The target is a DUF6294 domain-containing protein from Arachidicoccus sp. BS20, and the sequence used may represent one domain of it. The site spans several strands and neighboring loops, where acidic residues lie alongside histidines and a tyrosine.

Target sequence: MPHKSFAFQEIRKGDCTIFSGATFTLYANGAINWRCNIKSSDSGDEWDGYIICYNANNVELWREHFHFDIHDGNVIKRWDETRKPDTKKAHSFNEANRIVFTCNC

The binder is an antibody Fv with this starting sequence: VH: QVQLLQSGAELVRPGSSVKISCKASGYDFADNRLHWVKQRPGQGLEWIGQILPYFNIVHYNGNFRDKATLTADKSSSTAYMHLSSLTSEDSAVYFCARFIKQKTPKSYWGQGTLVTVSA VL: DIQMTQSPASLSVSVGETVTITCRASENLYNNLIWYQQKQGKSPQLLVYAASNLADGVPSRFSGSGSGTQYSLKINSLQSEDFGSYYCQHRNNGLYTFGAGTKLEIK

In silico complex, binder last:
Amino acid sequence: MPHKSFAFQEIRKGDCTIFSGATFTLYANGAINWRCNIKSSDSGDEWDGYIICYNANNVELWREHFHFDIHDGNVIKRWDETRKPDTKKAHSFNEANRIVFTCNC
Amino acid sequence: QVQLLQSGAELVRPGSSVKISCKASGYDFADNRLHWVKQRPGQGLEWIGQILPYFNIVHYNGNFRDKATLTADKSSSTAYMHLSSLTSEDSAVYFCARFIKQKTPKSYWGQGTLVTVSA
Amino acid sequence: DIQMTQSPASLSVSVGETVTITCRASENLYNNLIWYQQKQGKSPQLLVYAASNLADGVPSRFSGSGSGTQYSLKINSLQSEDFGSYYCQHRNNGLYTFGAGTKLEIK
Repeated sequence: MPHKSFAFQEIRKGDCTIFSGATFTLYANGAINWRCNIKSSDSGDEWDGYIICYNANNVELWREHFHFDIHDGNVIKRWDETRKPDTKKAHSFNEANRIVFTCNC
Repeated sequence: QVQLLQSGAELVRPGSSVKISCKASGYDFADNRLHWVKQRPGQGLEWIGQILPYFNIVHYNGNFRDKATLTADKSSSTAYMHLSSLTSEDSAVYFCARFIKQKTPKSYWGQGTLVTVSA
Repeated sequence: DIQMTQSPASLSVSVGETVTITCRASENLYNNLIWYQQKQGKSPQLLVYAASNLADGVPSRFSGSGSGTQYSLKINSLQSEDFGSYYCQHRNNGLYTFGAGTKLEIK
């Protein structure tokens, strides 16, 4: 199945880190997957935010909400998540150009 | 100094709706989660939901998904809770609150807003 | 969802006694457990965070303990100002849950 893959540099927000080497994959049917290593220096932290897809003209095509609990402080955890096919993401697949993670922790 | 100031008491009829406000000051409203909590007379605390205003991300207790709608106005640092299709079971004090984070181990609560649903 | 059981539901005690309130969870809370005190007609006040850390200004007669699925709040040498209601709270998956509460009444 056709797909587009994106890689990311490190993202830091407050105590929370998504380490470099994080990947995001968009499939032609609108399914998505992302994989990264994360940690927080605080126990009990919550990540909330969006994965936002833009076209080449920086127009937002879609956004996907995410939430992730960090139960143990200073423990690196793997986050590997897949979301089912989506018609809106499928319709914009050919235009999809850039993926941005934006979040709070 | 952090302050959460809620709108005044409401007396409303069954079947109507009400919107309660919570004005925040003394902290970064947009980047901090704001929670709503219900307490019926003589009863315990019941979590309704939370909003993260910068992203307009809301998490609801499933029991309140068809009852409560949480919104926020970042420009006025004010959170709102809209309660629909009111019944006597909705008569309660409603609190807004900022819960603790371990690095800033303080919680802040509004003074509460009494909603009375009466025919 | 994590189920929470707080006990006892109420307790009638005298000033000077020692009180223990418990919260039991259906799964590990990773010490992410909060205790609140609420006096009649007032907003809740933070007592304990991360299972065992006292909030600023909380008297040392209060202590939190526990791990895994079982947590306790202890009040040594109860004072008249300690009467009211007590709630545990946890968070999972963006959702927050309060225990049903413990009403602490003067005997």

Binder residues are marked HC (heavy chain) or LC (light chain) and numbered sequentially along each chain; unmarked residues belong to the target. All structures and outcomes are computed predictions, and none has been checked by experiment.

Step 1 combines LC N53K, away from the interface, with LC N92Y, where the asparagine grazes Asp69 and His71. With both installed, the Fv is predicted to be a superior binder. The lysine makes no lasting contact and the tyrosine only brushes Asp69, so the contacts do not explain the gain. Both substitutions enter the parent sequence, the best design so far, on which each step is built and against which it is judged.

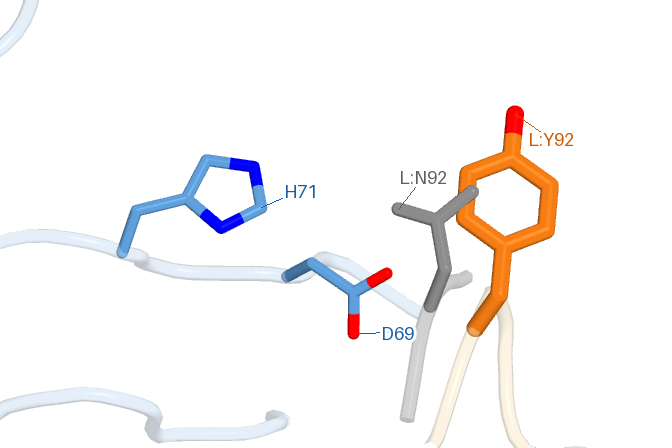
LC N92Y is shown with the old side chain in gray, the new one in orange, and target Asp69 and His71 in blue. Only one of the repeated predictions is pictured each time, with dashes for its possible hydrogen bonds; only those that persist from model to model count as bonds in the text.

Step 2 pairs HC Y54F with LC G94R. The tyrosine lightly touches Lys13 and Asn104, and the glycine backbone hydrogen-bonds to His67. The modelled binder holds the target less firmly. The phenylalanine grazes Thr102, while the arginine rests on His67 without the backbone bond, a loss that may contribute.

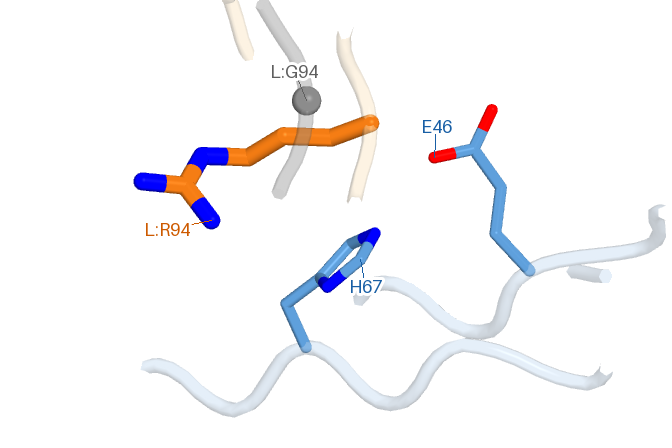
LC G94R is shown with target Glu46 and His67.

Step 3 introduces HC F55M and LC Y92G. The phenylalanine covers Asp48 to Tyr50 and Thr102 to Asn104, whereas the tyrosine just reaches Asp69. The expected effect is weaker binding. Methionine gains a backbone hydrogen bond to Tyr50 but packs only against Tyr50 and Thr102, suggesting that a flat ring fits these strands better.

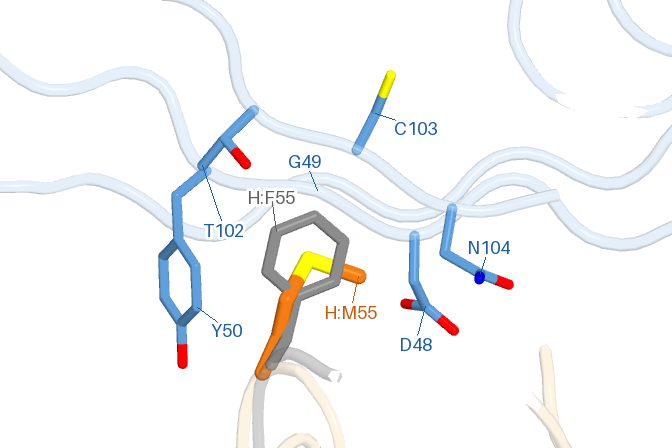
HC F55M is shown with target Asp48 to Tyr50 and Thr102 to Asn104.

Step 4 makes HC Q50K and HC Y54L, replacing a glutamine that skims Glu46 and a tyrosine that skims Lys13 and Asn104. The pair reduces predicted binding. Although lysine forms a salt bridge with Glu46, leucine has no stable contact and HC Phe55 loses Asn104. Such losses may outweigh the new charge pair.

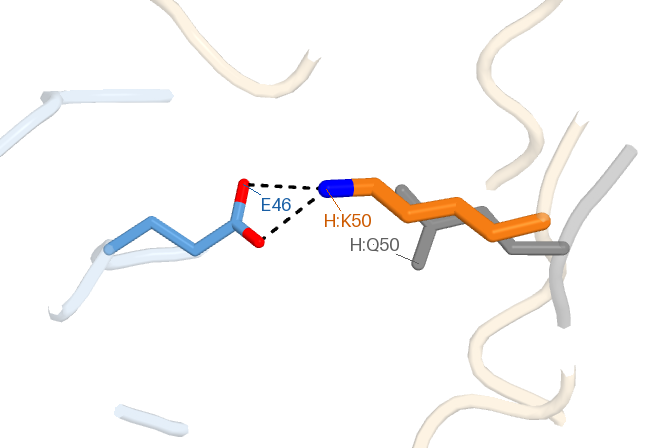
HC Q50K is shown with target Glu46.

Step 5 combines HC K103Y with LC Y92R. The lysine forms a salt bridge with Asp15 and hydrogen bonds with Ser41 and Asp42, while the tyrosine brushes Asp69. The computed verdict is reduced binding. The new tyrosine merely lies against Asp15, and the arginine against His71. Removing a positive charge from these acidic loops is a plausible cause.

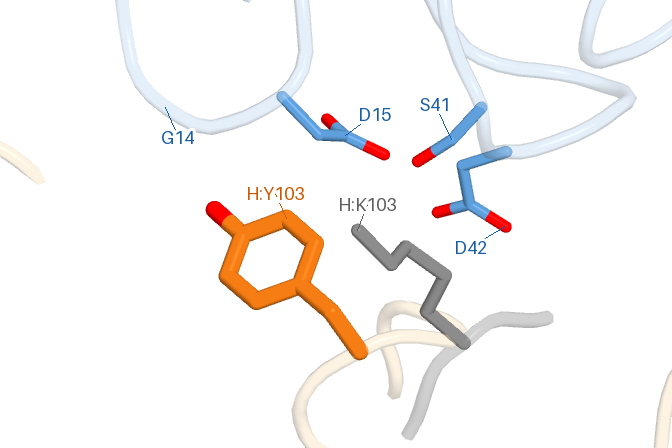
HC K103Y is shown with target Asp15, Ser41 and Asp42.

Step 6 introduces LC R91K and LC N93Y. The arginine hydrogen-bonds to the Gly44 backbone, rests on Glu46 and forms a salt bridge with Asp69; the asparagine hydrogen-bonds to His67 and, through its backbone, Asp69. Placed in the parent sequence, the pair shifts predicted binding unfavorably. Lysine preserves the arginine's contacts, but tyrosine gives up the His67 bond, which may matter.

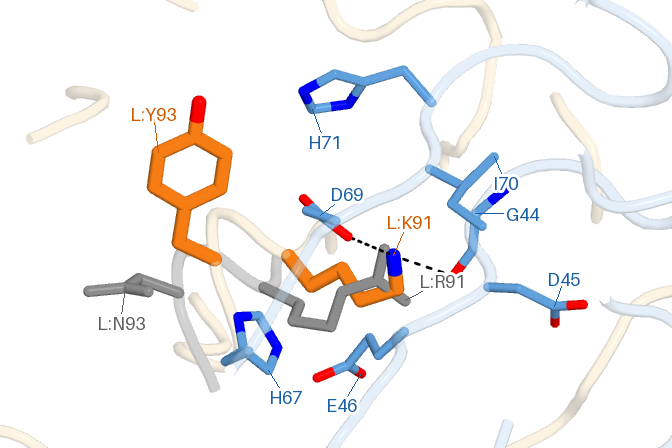
LC R91K and LC N93Y are shown with target Gly44, Glu46, His67 and Asp69.

Step 7 makes HC K101Y and HC K103N. The first lysine hydrogen-bonds to the Cys105 backbone, and the second engages Asp15, Ser41 and Asp42. With these installed, the Fv is expected to be an inferior binder. Tyrosine finds no steady partner and asparagine only hydrogen-bonds to Asp15, consistent with a preference for long, positively charged side chains here.

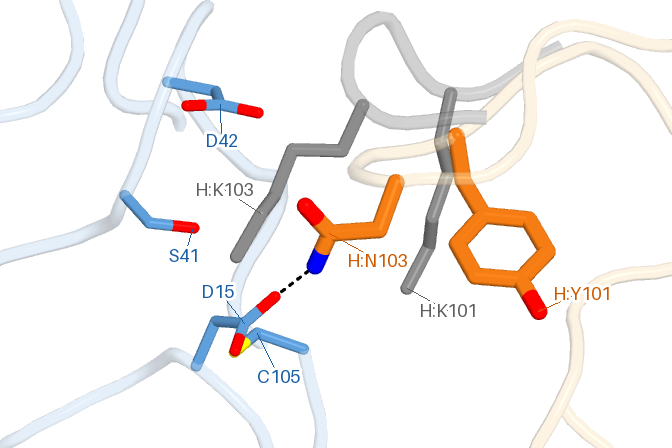
HC K101Y and HC K103N are shown with target Asp15, Ser41, Asp42 and Cys105.

Step 8 pairs HC I57T with LC R91D. The isoleucine sits against Asp48, Tyr50 and His65, and the arginine engages Gly44, Glu46 and Asp69. The binder is predicted to hold the target far less firmly. No reliable bound structure emerges, so the new contacts are unknown, although an aspartate near Glu46 and Asp69 would probably be repelled.

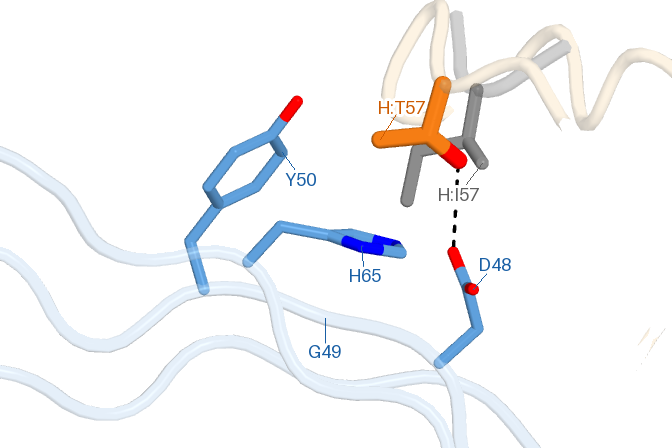
HC I57T is shown with target Asp48, Tyr50 and His65.

Step 9 combines HC Q102H and LC Y30N, where the original residues rest on Ser43 and His71, respectively. The likely effect, as modelled, is weaker binding. The histidine instead makes a backbone hydrogen bond to Asp42, and the asparagine still meets His71. These contacts offer no clear explanation.

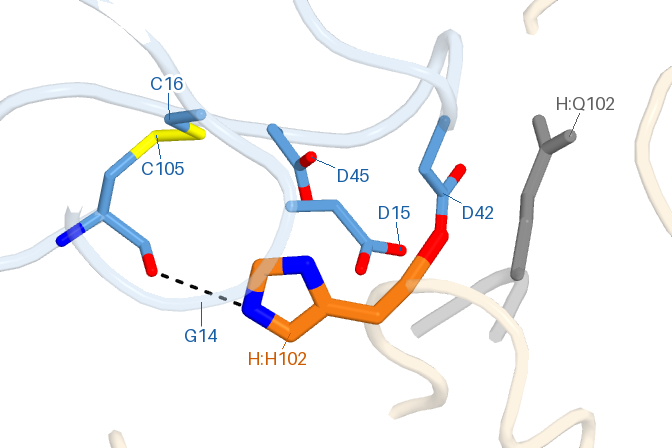
HC Q102H is shown with target Asp15, Asp42 and Asp45, the old binder superimposed on the new pose.

Step 10 introduces LC R91I and LC G94A, replacing the arginine paired with Asp69 and the glycine bonded to His67. Together they lower computed binding. Isoleucine scarcely reaches Gly44 and Glu46, and alanine contacts His67 without the backbone bond. Nonpolar contact seems a poor substitute for these polar interactions.

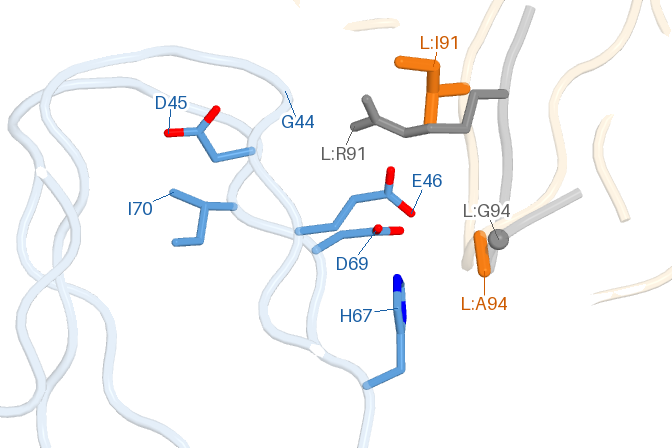
LC R91I and LC G94A are shown with target Gly44, Glu46, His67 and Asp69.

Step 11 makes HC Y54L, at the fringe of Lys13 and Asn104, and LC R91T, where arginine engages Gly44, Glu46 and Asp69. The predicted verdict is reduced binding. Leucine grazes Asn104 and threonine grazes Glu46. The short, neutral threonine loses the salt bridge and hydrogen bond, which probably contributes.

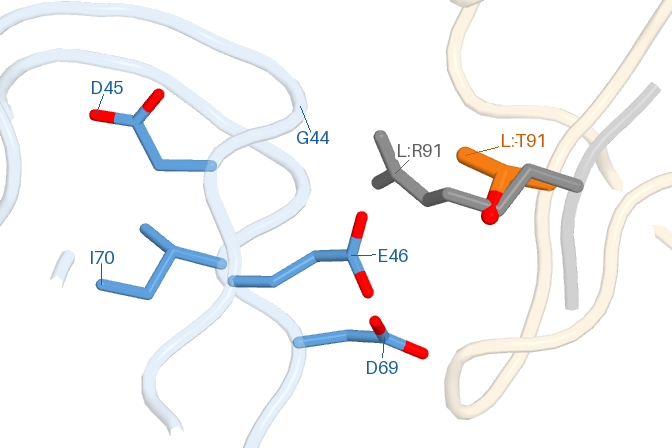
LC R91T is shown with target Gly44, Glu46 and Asp69.

Step 12 pairs HC I57T with LC R91Q, changing the isoleucine on Asp48, Tyr50 and His65 and the arginine bridging to Asp69. In the parent sequence, they shift modelled binding very unfavorably. Threonine keeps Tyr50 and His65 and hydrogen-bonds to Asp48, while HC His59 loses its own Asp48 bond. Glutamine offers Asp69 only a neutral hydrogen bond. Lost charge and added polarity at a packing position may both count.

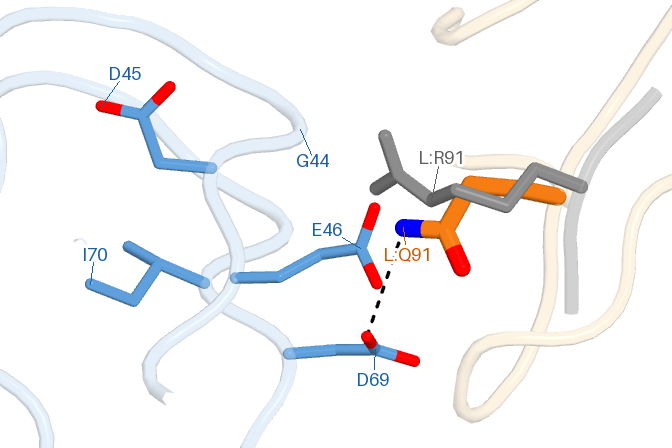
LC R91Q is shown with target Gly44, Glu46 and Asp69.

Step 13 combines HC I57M, at the same isoleucine, with LC Y30R, where tyrosine lies on His71. With both installed, the Fv is predicted to be a far inferior binder. Both positions keep their packing partners, but the arginine approaches the like-charged Lys77. Repulsion, or a poorer fit of the flexible methionine, could be responsible.

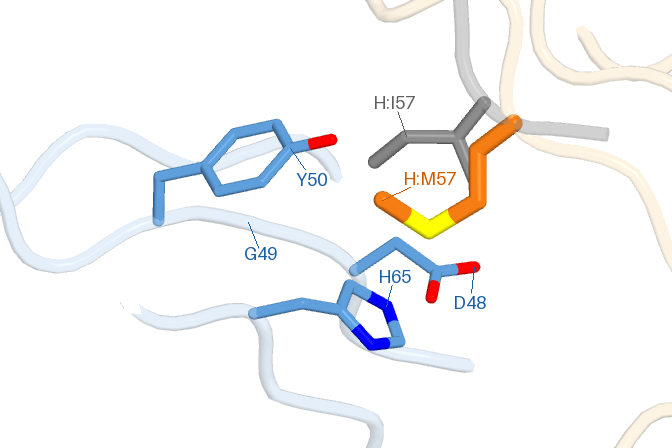
HC I57M is shown with target Asp48, Tyr50 and His65.

Step 14 introduces LC N93D and LC Y96R. The asparagine hydrogen-bonds to His67 and Asp69, and the tyrosine bonds to and rests on Glu46. The binder is expected to hold the target less firmly. Arginine gains a salt bridge with Glu46, but aspartate loses the His67 bond and brings negative charge near Asp69, perhaps outweighing any benefit.

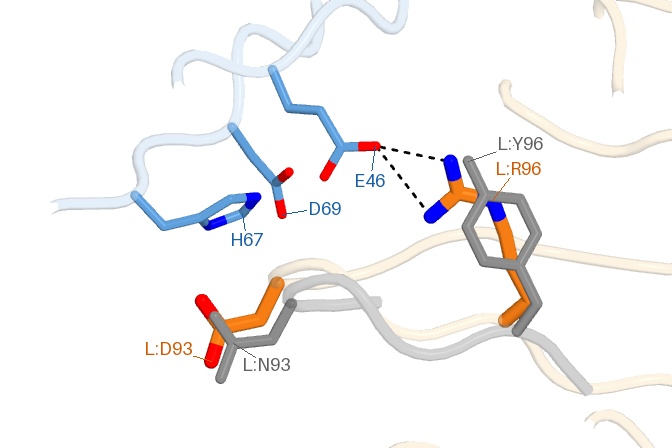
LC N93D and LC Y96R are shown with target Glu46, His67 and Asp69.

Step 15 makes HC F55L and HC Q102L, replacing the ring that spans the strands and the glutamine on Ser43. The predicted effect is weaker binding. HC Leu55 retains Tyr50, Thr102 and Cys103 but loses Asp48, Gly49 and Asn104, while HC Leu102 moves to Asp42. As with methionine, reduced strand coverage is a likely factor.

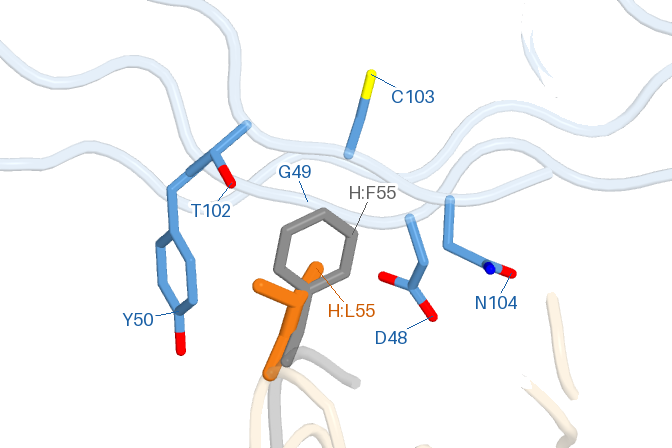
HC F55L is shown with target Asp48 to Tyr50 and Thr102 to Asn104.

Step 16 pairs HC I57V with LC N32L. The isoleucine contacts Asp48, Tyr50 and His65, and the asparagine hydrogen-bonds to His71. The pair boosts predicted binding. Valine keeps Tyr50 and His65, and leucine settles against Gly44 and His71. Elsewhere, HC Asp31 gains a salt bridge with Lys13, HC Gln50 bonds to Glu46, and HC Tyr54 closes onto Asn104. Better nonpolar fit may explain the gain, though neither substitution is isolated. Both join the parent sequence.

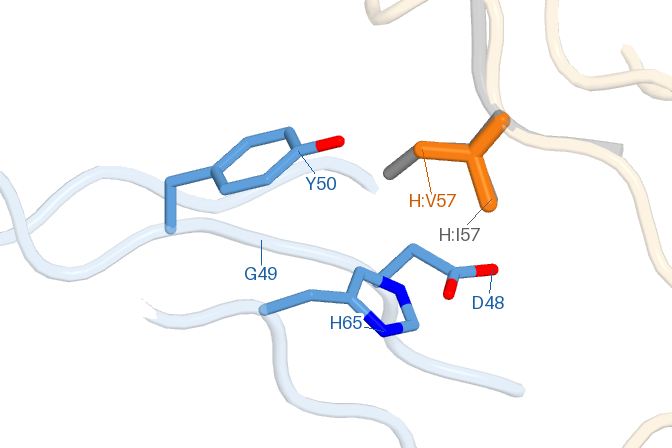
HC I57V is shown with target Asp48, Tyr50 and His65.

Step 17 introduces LC L32N and LC Y92N, restoring the starting residues where leucine meets Gly44 and His71 and tyrosine brushes Asp69. The computed verdict is greatly reduced binding. LC Asn32 hydrogen-bonds to the His71 backbone, LC Asn92 grazes Asp69 and His71, and HC Tyr54 loses its packing against Lys13 and Asn104. Because HC Val57 remains, the leucine, the tyrosine or both appear important, possibly for seating the whole Fv.

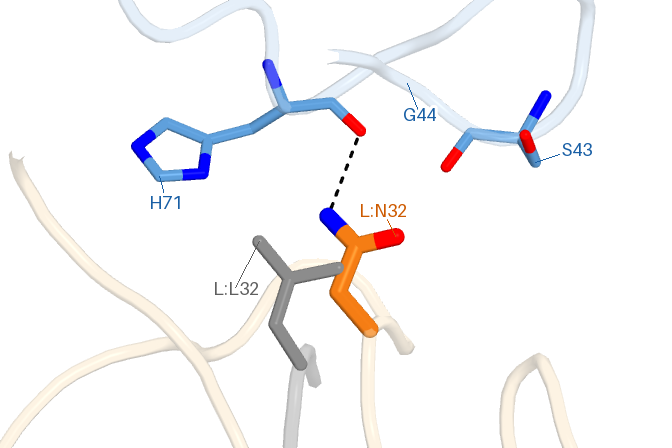
LC L32N is shown with target Ser43, Gly44 and His71.

The best design overall comes from step 16 and carries HC I57V, LC N32L, LC N53K and LC N92Y. It is predicted to bind far better than the start, with moderate confidence in the modelled interface.

Final sequence: VH: QVQLLQSGAELVRPGSSVKISCKASGYDFADNRLHWVKQRPGQGLEWIGQILPYFNVVHYNGNFRDKATLTADKSSSTAYMHLSSLTSEDSAVYFCARFIKQKTPKSYWGQGTLVTVSA VL: DIQMTQSPASLSVSVGETVTITCRASENLYNLLIWYQQKQGKSPQLLVYAASKLADGVPSRFSGSGSGTQYSLKINSLQSEDFGSYYCQHRYNGLYTFGAGTKLEIK

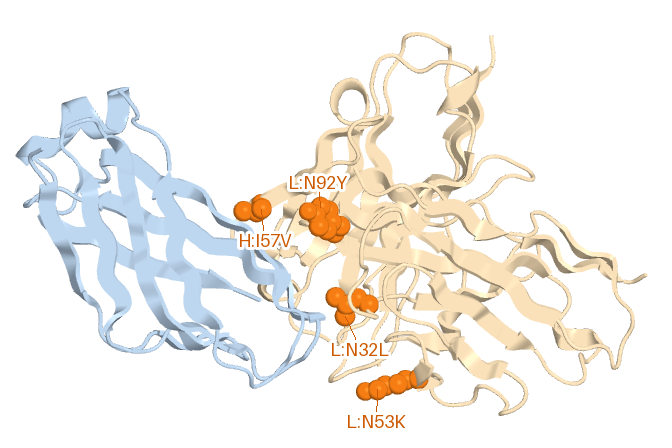
The final complex is shown with the target in pale blue, the binder in pale orange, and side chains that differ from the start as orange spheres.

The predictions favor positive charge at specific acidic sites: HC Arg33 at Glu46 and Asp48, HC Lys103 at Asp15, and LC Arg91 at Asp69. They also favor a broad aromatic ring at HC 55, a compact, branched hydrophobic residue at HC 57, and leucine at LC 32 together with tyrosine at LC 92. Hydrogen bonds from HC His59, HC Lys101, LC Asn93 and LC Tyr96 support this core. Because substitutions come in pairs and some positions are never varied, these individual preferences remain inferences. The predictions disfavor replacing LC Arg91 or HC Lys103, threonine or methionine at HC 57, adding a side chain at LC Gly94, and placing like charges near Asp69 or Lys77. Extra positive charge aimed at Glu46 brings no predicted gain in the pairs tried, even when a salt bridge forms.